The starting design was a 63-residue minibinder modelled against dihydropteroate synthase from Actinomycetes, with two of its helices resting on a helical face of the target. All structures and binding effects described here were predicted by computation, and none was measured.

Target sequence: MNRFRVTELPKDRVLVVAHLTSADVLDRAVEDGADIVEFDGELELPSLTGTVEVVTIPAGDEDFTLAAATVAAMSGARAVRASDVRQARKVVEMVASVMGTRPPARAMRALA

Starting design: SLDYDHDIIPRISKFAGNPIVREFLERLLERLERFLRENPDVDPDERRRIERNIAFIKEALGR

Predicted complex (target, then binder):
Amino acid sequence: MNRFRVTELPKDRVLVVAHLTSADVLDRAVEDGADIVEFDGELELPSLTGTVEVVTIPAGDEDFTLAAATVAAMSGARAVRASDVRQARKVVEMVASVMGTRPPARAMRALA
Amino acid sequence: SLDYDHDIIPRISKFAGNPIVREFLERLLERLERFLRENPDVDPDERRRIERNIAFIKEALGR
């Protein structure tokens, strides 16, 4: 069973999910600000929530991944899954600070 | 308040063509300008960094 930190998840910002290929990097992912840890590859990962919307930020151009995480957080995603955990954590906290405790209704409507 | 003079702001501003990024940048601009008005005694180096980020955002928004 993969480890999850589901009992103390923040309610006032989008969560950061760290994909790990090895348990060896778990402590670094937590230090970088992961709220939830998944293992990728051969491990069977229990859904964090069968009902939670998680937006995966593709690895690649750093500026594009920043913008994609911003869009996801603005658009009402519950969590973003990102390879650069520290960067994603900074983005979700900045969006929460700028938009208040949650995305405004207009941002949610913009998704529709 | 968070570190608004981080190098993240100019990098996100490159994508102001996206309407969702634009909405975020408009709100961020409002918050940064308000912060400067409400904190006239902020450290001069910090004020300069915030003003630089405001300029980046305004240029990206076409203002």

On the binder's first helix, Arg11 and Lys14 formed salt bridges to an acidic patch, the target's Glu62 and Asp63, with Phe15 packed alongside. From the second helix, Phe24 lay among the target's Thr70, Met74, Met94, Val95 and Val98. Tyr4, in the binder's opening loop, hydrogen-bonded to the target's Ser97.

Round 1 combined L2Q and I20F and left the prediction about level, so neither was kept. Phe20 retained the isoleucine's contacts with the target's Val71 and Met74 and added Ser75 in a shifted pose, suggesting room for a ring. Gln2 gave up a marginal contact with the target's Ser97.

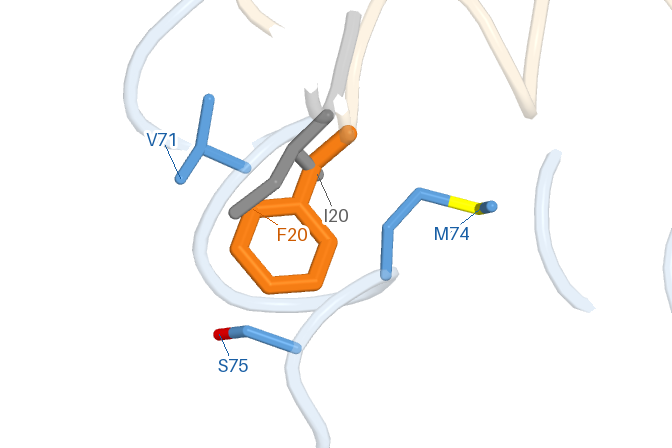
I20F beside the target's Val71, Met74 and Ser75, with the old side chain gray, the new one orange and target residues blue. Each close-up shows one of several predicted models, with close polar atoms joined by dashes; only those that persist from model to model count as bonds in the text.

In round 2, I8V and N18F were predicted to be tolerated, without gain, and were set aside. As the pose shifted, the shorter Val8 stayed on the target's Leu66 but exchanged Lys90 for Met94. Asn18 had only grazed the target's Val71, and Phe18 found no lasting partner.

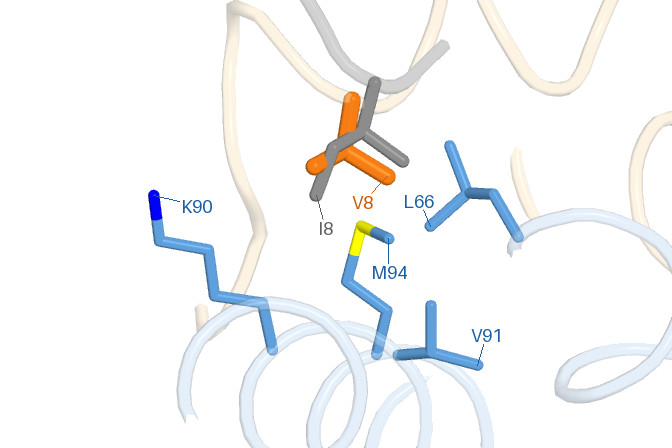
I8V with the target's Leu66, Lys90, Val91 and Met94.

H6D and I9Q, in round 3, came out far behind in the prediction, with no reliable placement of the binder. His6 had made no steady contact, whereas Ile9 had packed against the target's Met94. A polar amide on that hydrophobic surface was the likelier cause.

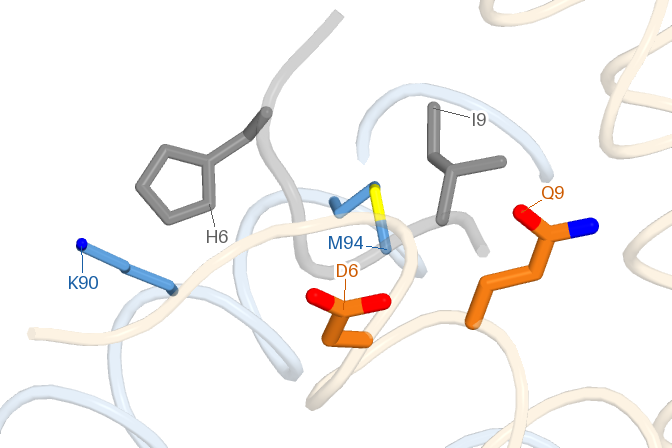
I9Q and H6D overlaid on the earlier pose, near the target's Lys90 and Met94.

Round 4 introduced F15Y and V21I, which came out ahead in the prediction and entered the working design. Tyr15 kept the phenylalanine's packing on the target's Asp63, Phe64 and Ala67. Where Val21 had brushed the target's Ala67 and Val71, Ile21 packed against both and Thr70, so its extra carbon plausibly filled a gap. The pose also shifted, and the binder's Arg11 gained a hydrogen bond to the target's Gln87.

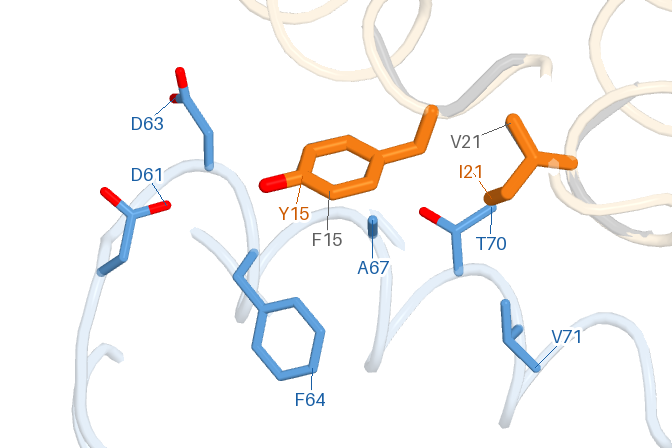
F15Y and V21I with the target's Asp63, Phe64, Ala67, Thr70 and Val71.

R11L and R27F were predicted to be severely damaging in round 5, and the binding mode became uncertain. Leucine could supply neither Arg11's salt bridge to the target's Asp63 nor its hydrogen bond to Gln87. Arg27 had lain against the target's Met99 and Arg102, where a rigid ring may also have fitted poorly.

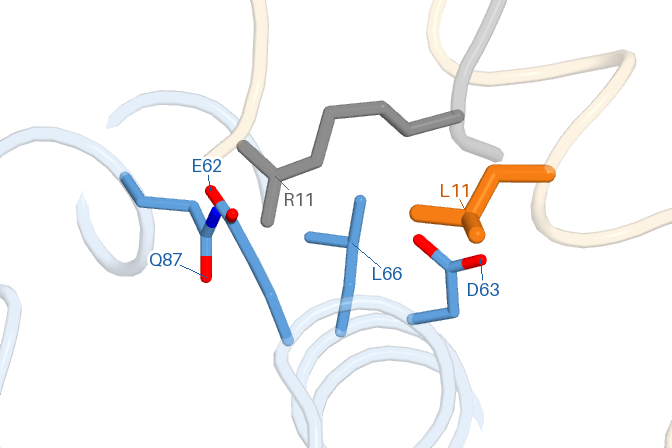
R11L with the target's Glu62, Asp63, Leu66 and Gln87.

In round 6, R11H and F35Y were predicted to be advantageous and were carried forward. His11 replaced the salt bridge to the target's Asp63 with a hydrogen bond and packed on Glu62, Asp63 and Leu66, suggesting that a polar group could serve without a full charge. The binder's Ile8 and Lys14 gained packing, while position 35 had no steady target contact before or after.

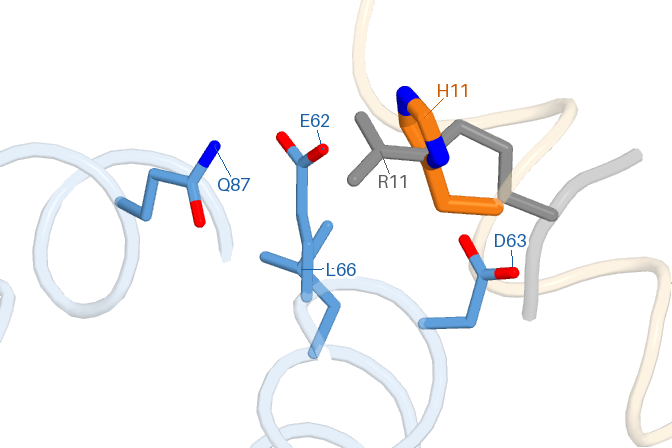
R11H with the target's Glu62, Asp63, Leu66 and Gln87.

Round 7 paired Y4E with L28F and fell far behind in the prediction, yielding no dependable pose. Tyr4 had covered the target's Met94, Ser97 and Val98, and Leu28 also rested on Val98. Glutamate would bring charge to this largely nonpolar patch, and phenylalanine might crowd it.

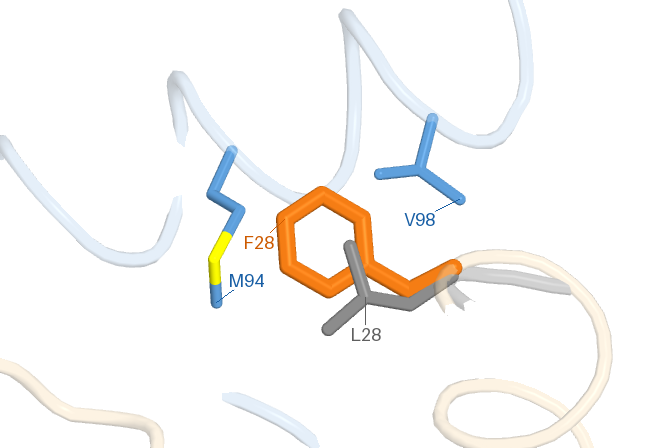
L28F overlaid on the earlier pose, near the target's Met94 and Val98.

For I20L and L28S, in round 8, the predicted damage was heavy and the binder's position unresolved. Leucine preserved the hydrophobic character with which Ile20 had met the target's Val71 and Met74. Suspicion therefore fell more on the small, polar Ser28, a poor substitute for leucine against the target's Val98.

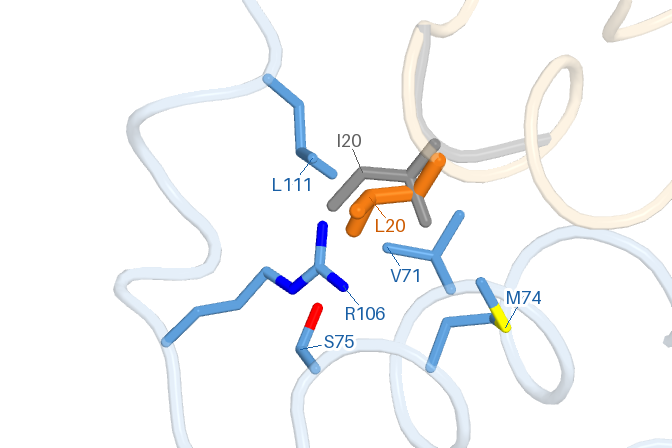
I20L overlaid on the earlier pose, near the target's Val71, Met74 and Ser75.

Y4L with I20P came out far behind in the round 9 prediction, again without a credible complex. Leucine lacked the ring that Tyr4 had laid on the target's Met94 and Val98. Proline may have both reduced packing on the target's Val71 and Met74 and disturbed the binder's second helix.

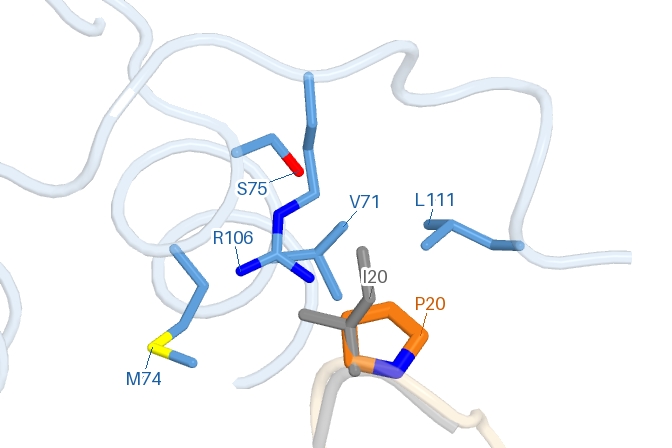
I20P overlaid on the earlier pose, near the target's Val71, Met74 and Ser75.

Round 10 tested D5E and D7L, which were predicted to be strongly damaging and left the docking in doubt. Both aspartates had formed salt bridges with the target's Lys90. Leu7 removed one charge and Glu5 lengthened the other side chain, possibly undoing that pairing.

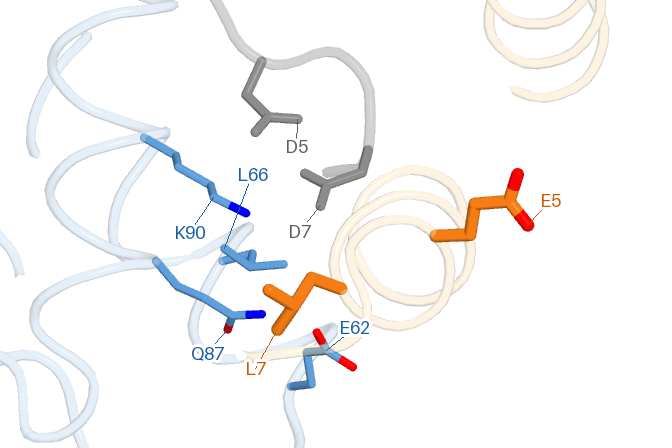
D7L and D5E overlaid on the earlier pose, near the target's Leu66, Gln87 and Lys90.

In round 11, I12Q and K14Y put the design far behind in the prediction, with no trustworthy pose. Ile12 had packed on the target's Leu66 and Thr70, and Lys14 had paired with its Asp63. Losing either the hydrophobic contact or the complementary charge could have been responsible.

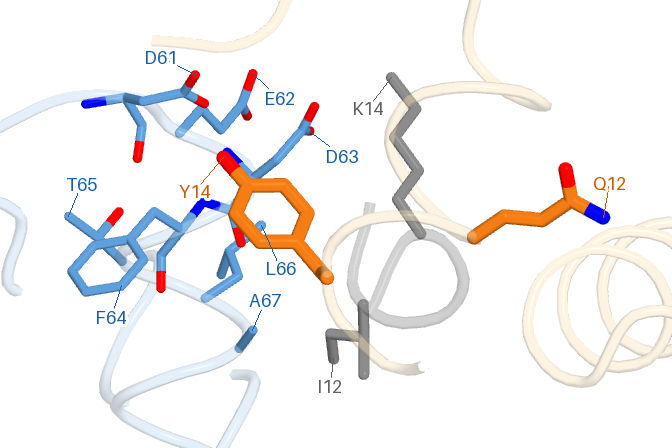
K14Y and I12Q overlaid on the earlier pose, near the target's Asp63 and Leu66.

I21S and F24L, in round 12, were predicted to be highly damaging, and the binder could not be placed with confidence. Both side chains became smaller, probably hollowing out the middle of the interface, where Ile21 had covered the target's Ala67, Thr70 and Val71 and Phe24 had reached from Thr70 across to Val98.

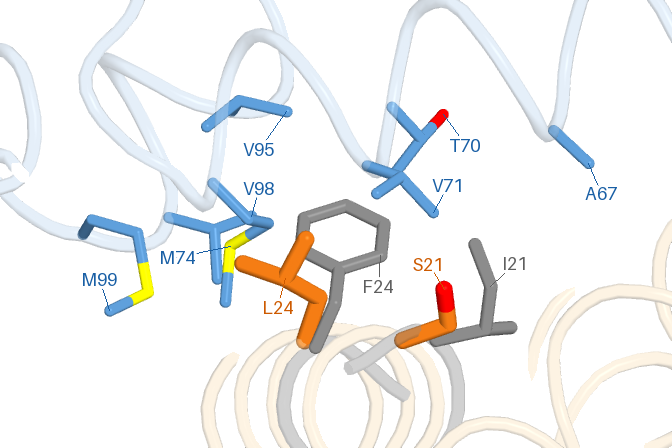
F24L and I21S overlaid on the earlier pose, near the target's Thr70, Val71, Met74 and Val98.

Round 13 brought F24A and L28M, and the prediction dropped far behind, offering no settled pose. Methionine was a fairly conservative replacement for Leu28 against the target's Val98. Removing the Phe24 ring from between the target's Met74 and Met94 seemed the larger loss.

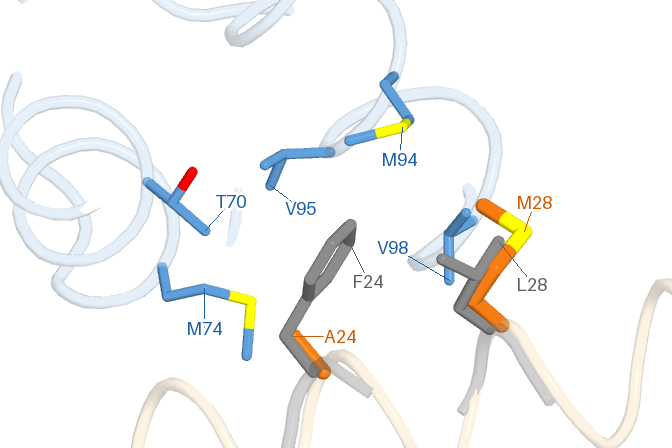
F24A and L28M overlaid on the earlier pose, near the target's Met74, Met94 and Val98.

N18I and I21F came out far behind in the prediction for round 14, with the binding mode unclear. Asn18 had been peripheral, just reaching the target's Val71 and Leu111. The space that Ile21 filled beside the target's Ala67, Thr70 and Val71 may have been too tight for a ring.

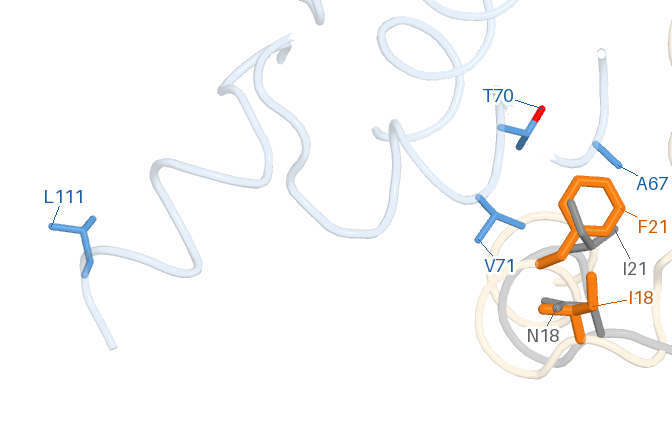
I21F and N18I with the target's Ala67, Thr70, Val71 and Leu111.

In round 15, I21F was joined by L28E and was predicted to be badly damaging. The binder adopted a different pose, with Phe21 on the target's Phe64, Ala67 and Ala68, and Glu28 against Val55 instead of Val98. This was consistent with excess bulk at 21, an unfavorable charge at 28, or both.

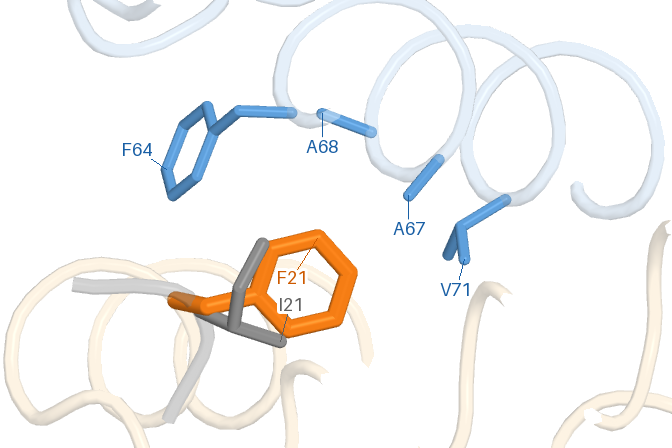
I21F, with the old binder overlaid on the new pose, near the target's Phe64, Ala67 and Ala68.

Round 16 made P10V and R27A, which moved ahead in the prediction and joined the working design. Ala27 still packed on the target's Met99, as the arginine had. Neither residue at position 10 held a target contact, but removing a proline may have steadied the first helix. The binder's Tyr4 regained its hydrogen bond to the target's Ser97, while Ile8 traded the target's Val91 and Met94 for Gln87.

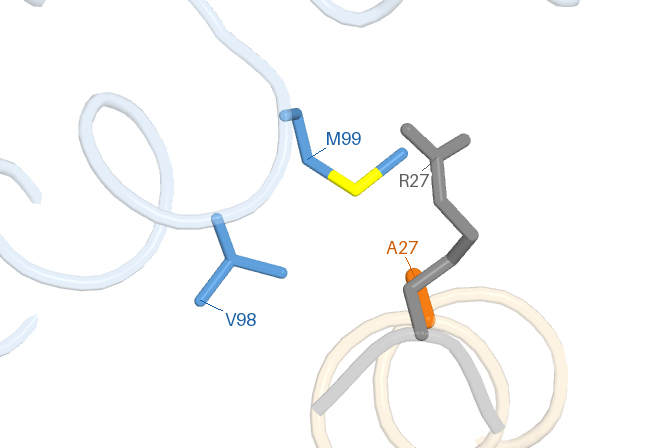
R27A with the target's Val98 and Met99.

F24R and R31F were predicted to be very damaging in round 17. In an altered pose, Arg24 abandoned the hydrophobic site, which presumably could not accommodate its charge, for a salt bridge to the target's Glu53 and hydrogen bonds to Ser75. Position 31 remained marginal, skimming the target's Met74 rather than Val98.

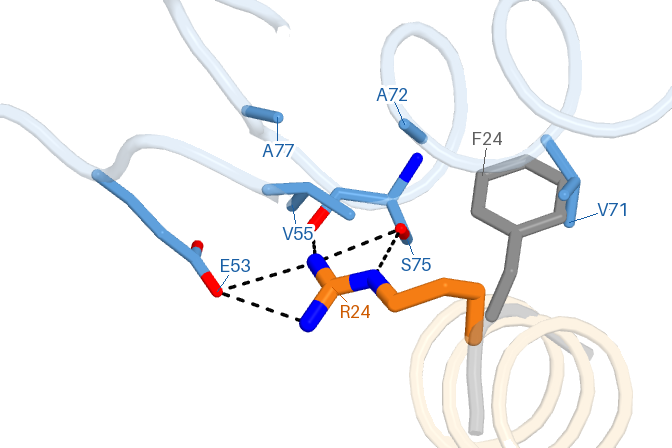
F24R, with the old binder overlaid on the new pose, near the target's Glu53, Val55, Val71 and Ser75.

Round 18 restored arginines through H11R and A27R, with little predicted difference, and the working design stood. Arg11 formed salt bridges to the target's Glu62 and Asp63, while Arg27 packed on the target's Val98 close to the like charge of Arg102. These effects may have cancelled, or the earlier gains may have owed something to Val10 and Tyr35, which the contacts did not explain.

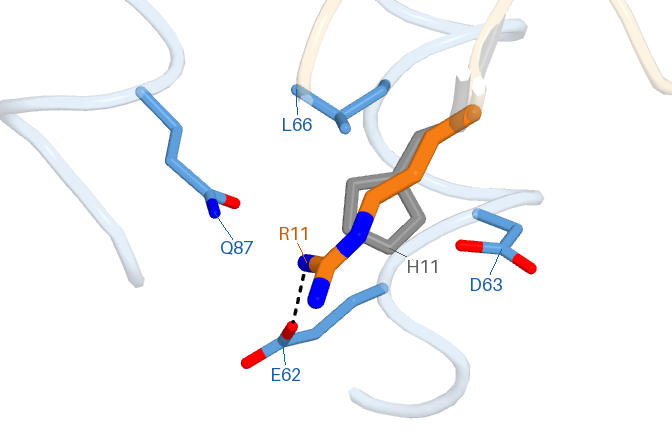
H11R with the target's Glu62, Asp63, Leu66 and Gln87.

In round 19, L2E and D5A came out far behind in the prediction. Ala5 lost the salt bridge to the target's Lys90, and Glu2 lost a faint contact with Ser97. The pose shifted and the binder's Tyr4 left the target's Met94, Ser97 and Val98, suggesting that the opening loop had come loose.

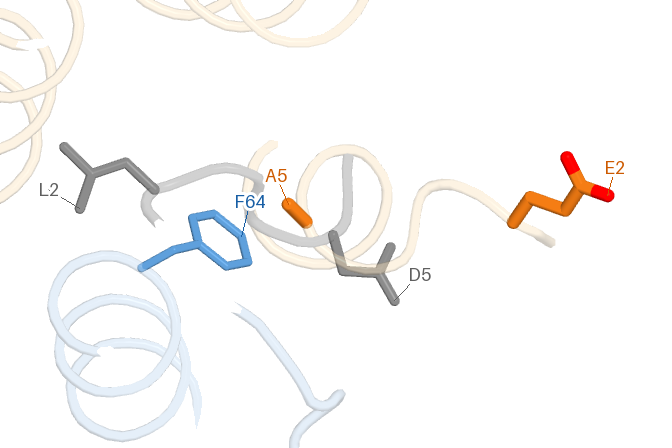
D5A and L2E, with the old binder overlaid on the new pose, near the target's Phe64.

The best design was that of round 16, carrying P10V, R11H, F15Y, V21I, R27A and F35Y. It came out far ahead of the start in the prediction, with a confidently modelled interface.

Final design: SLDYDHDIIVHISKYAGNPIIREFLEALLERLERYLRENPDVDPDERRRIERNIAFIKEALGR

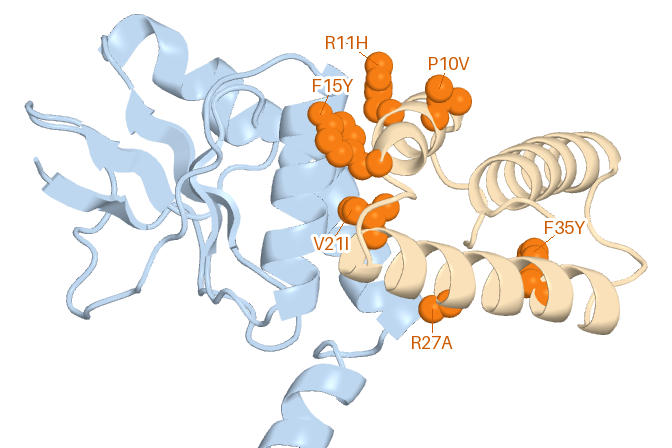
The final complex, with the target pale blue, the binder pale orange and side chains that differ from the start as orange spheres.

Because changes came in pairs, the preferences at individual positions remained inferences. The predictions favored a hydrophobic center on the binder: Phe24 among the target's Met74, Met94, Val95 and Val98, Ile21 against Ala67, Thr70 and Val71, and Leu28 on Val98. Around it, they favored nonpolar residues at binder positions 8, 9, 12 and 20, and aromatic rings at 4 and 15.

At the edges, the predictions favored complementary polar groups, with the binder's Asp5 facing the target's Lys90, and Lys14 and either histidine or arginine at 11 facing the target's Asp63. Alanine sufficed at binder position 27. They disfavored shrinking or charging Phe24, placing serine or a ring at 21, replacing Tyr4 or Leu28, and removing the charges that met the target's Lys90 and Asp63.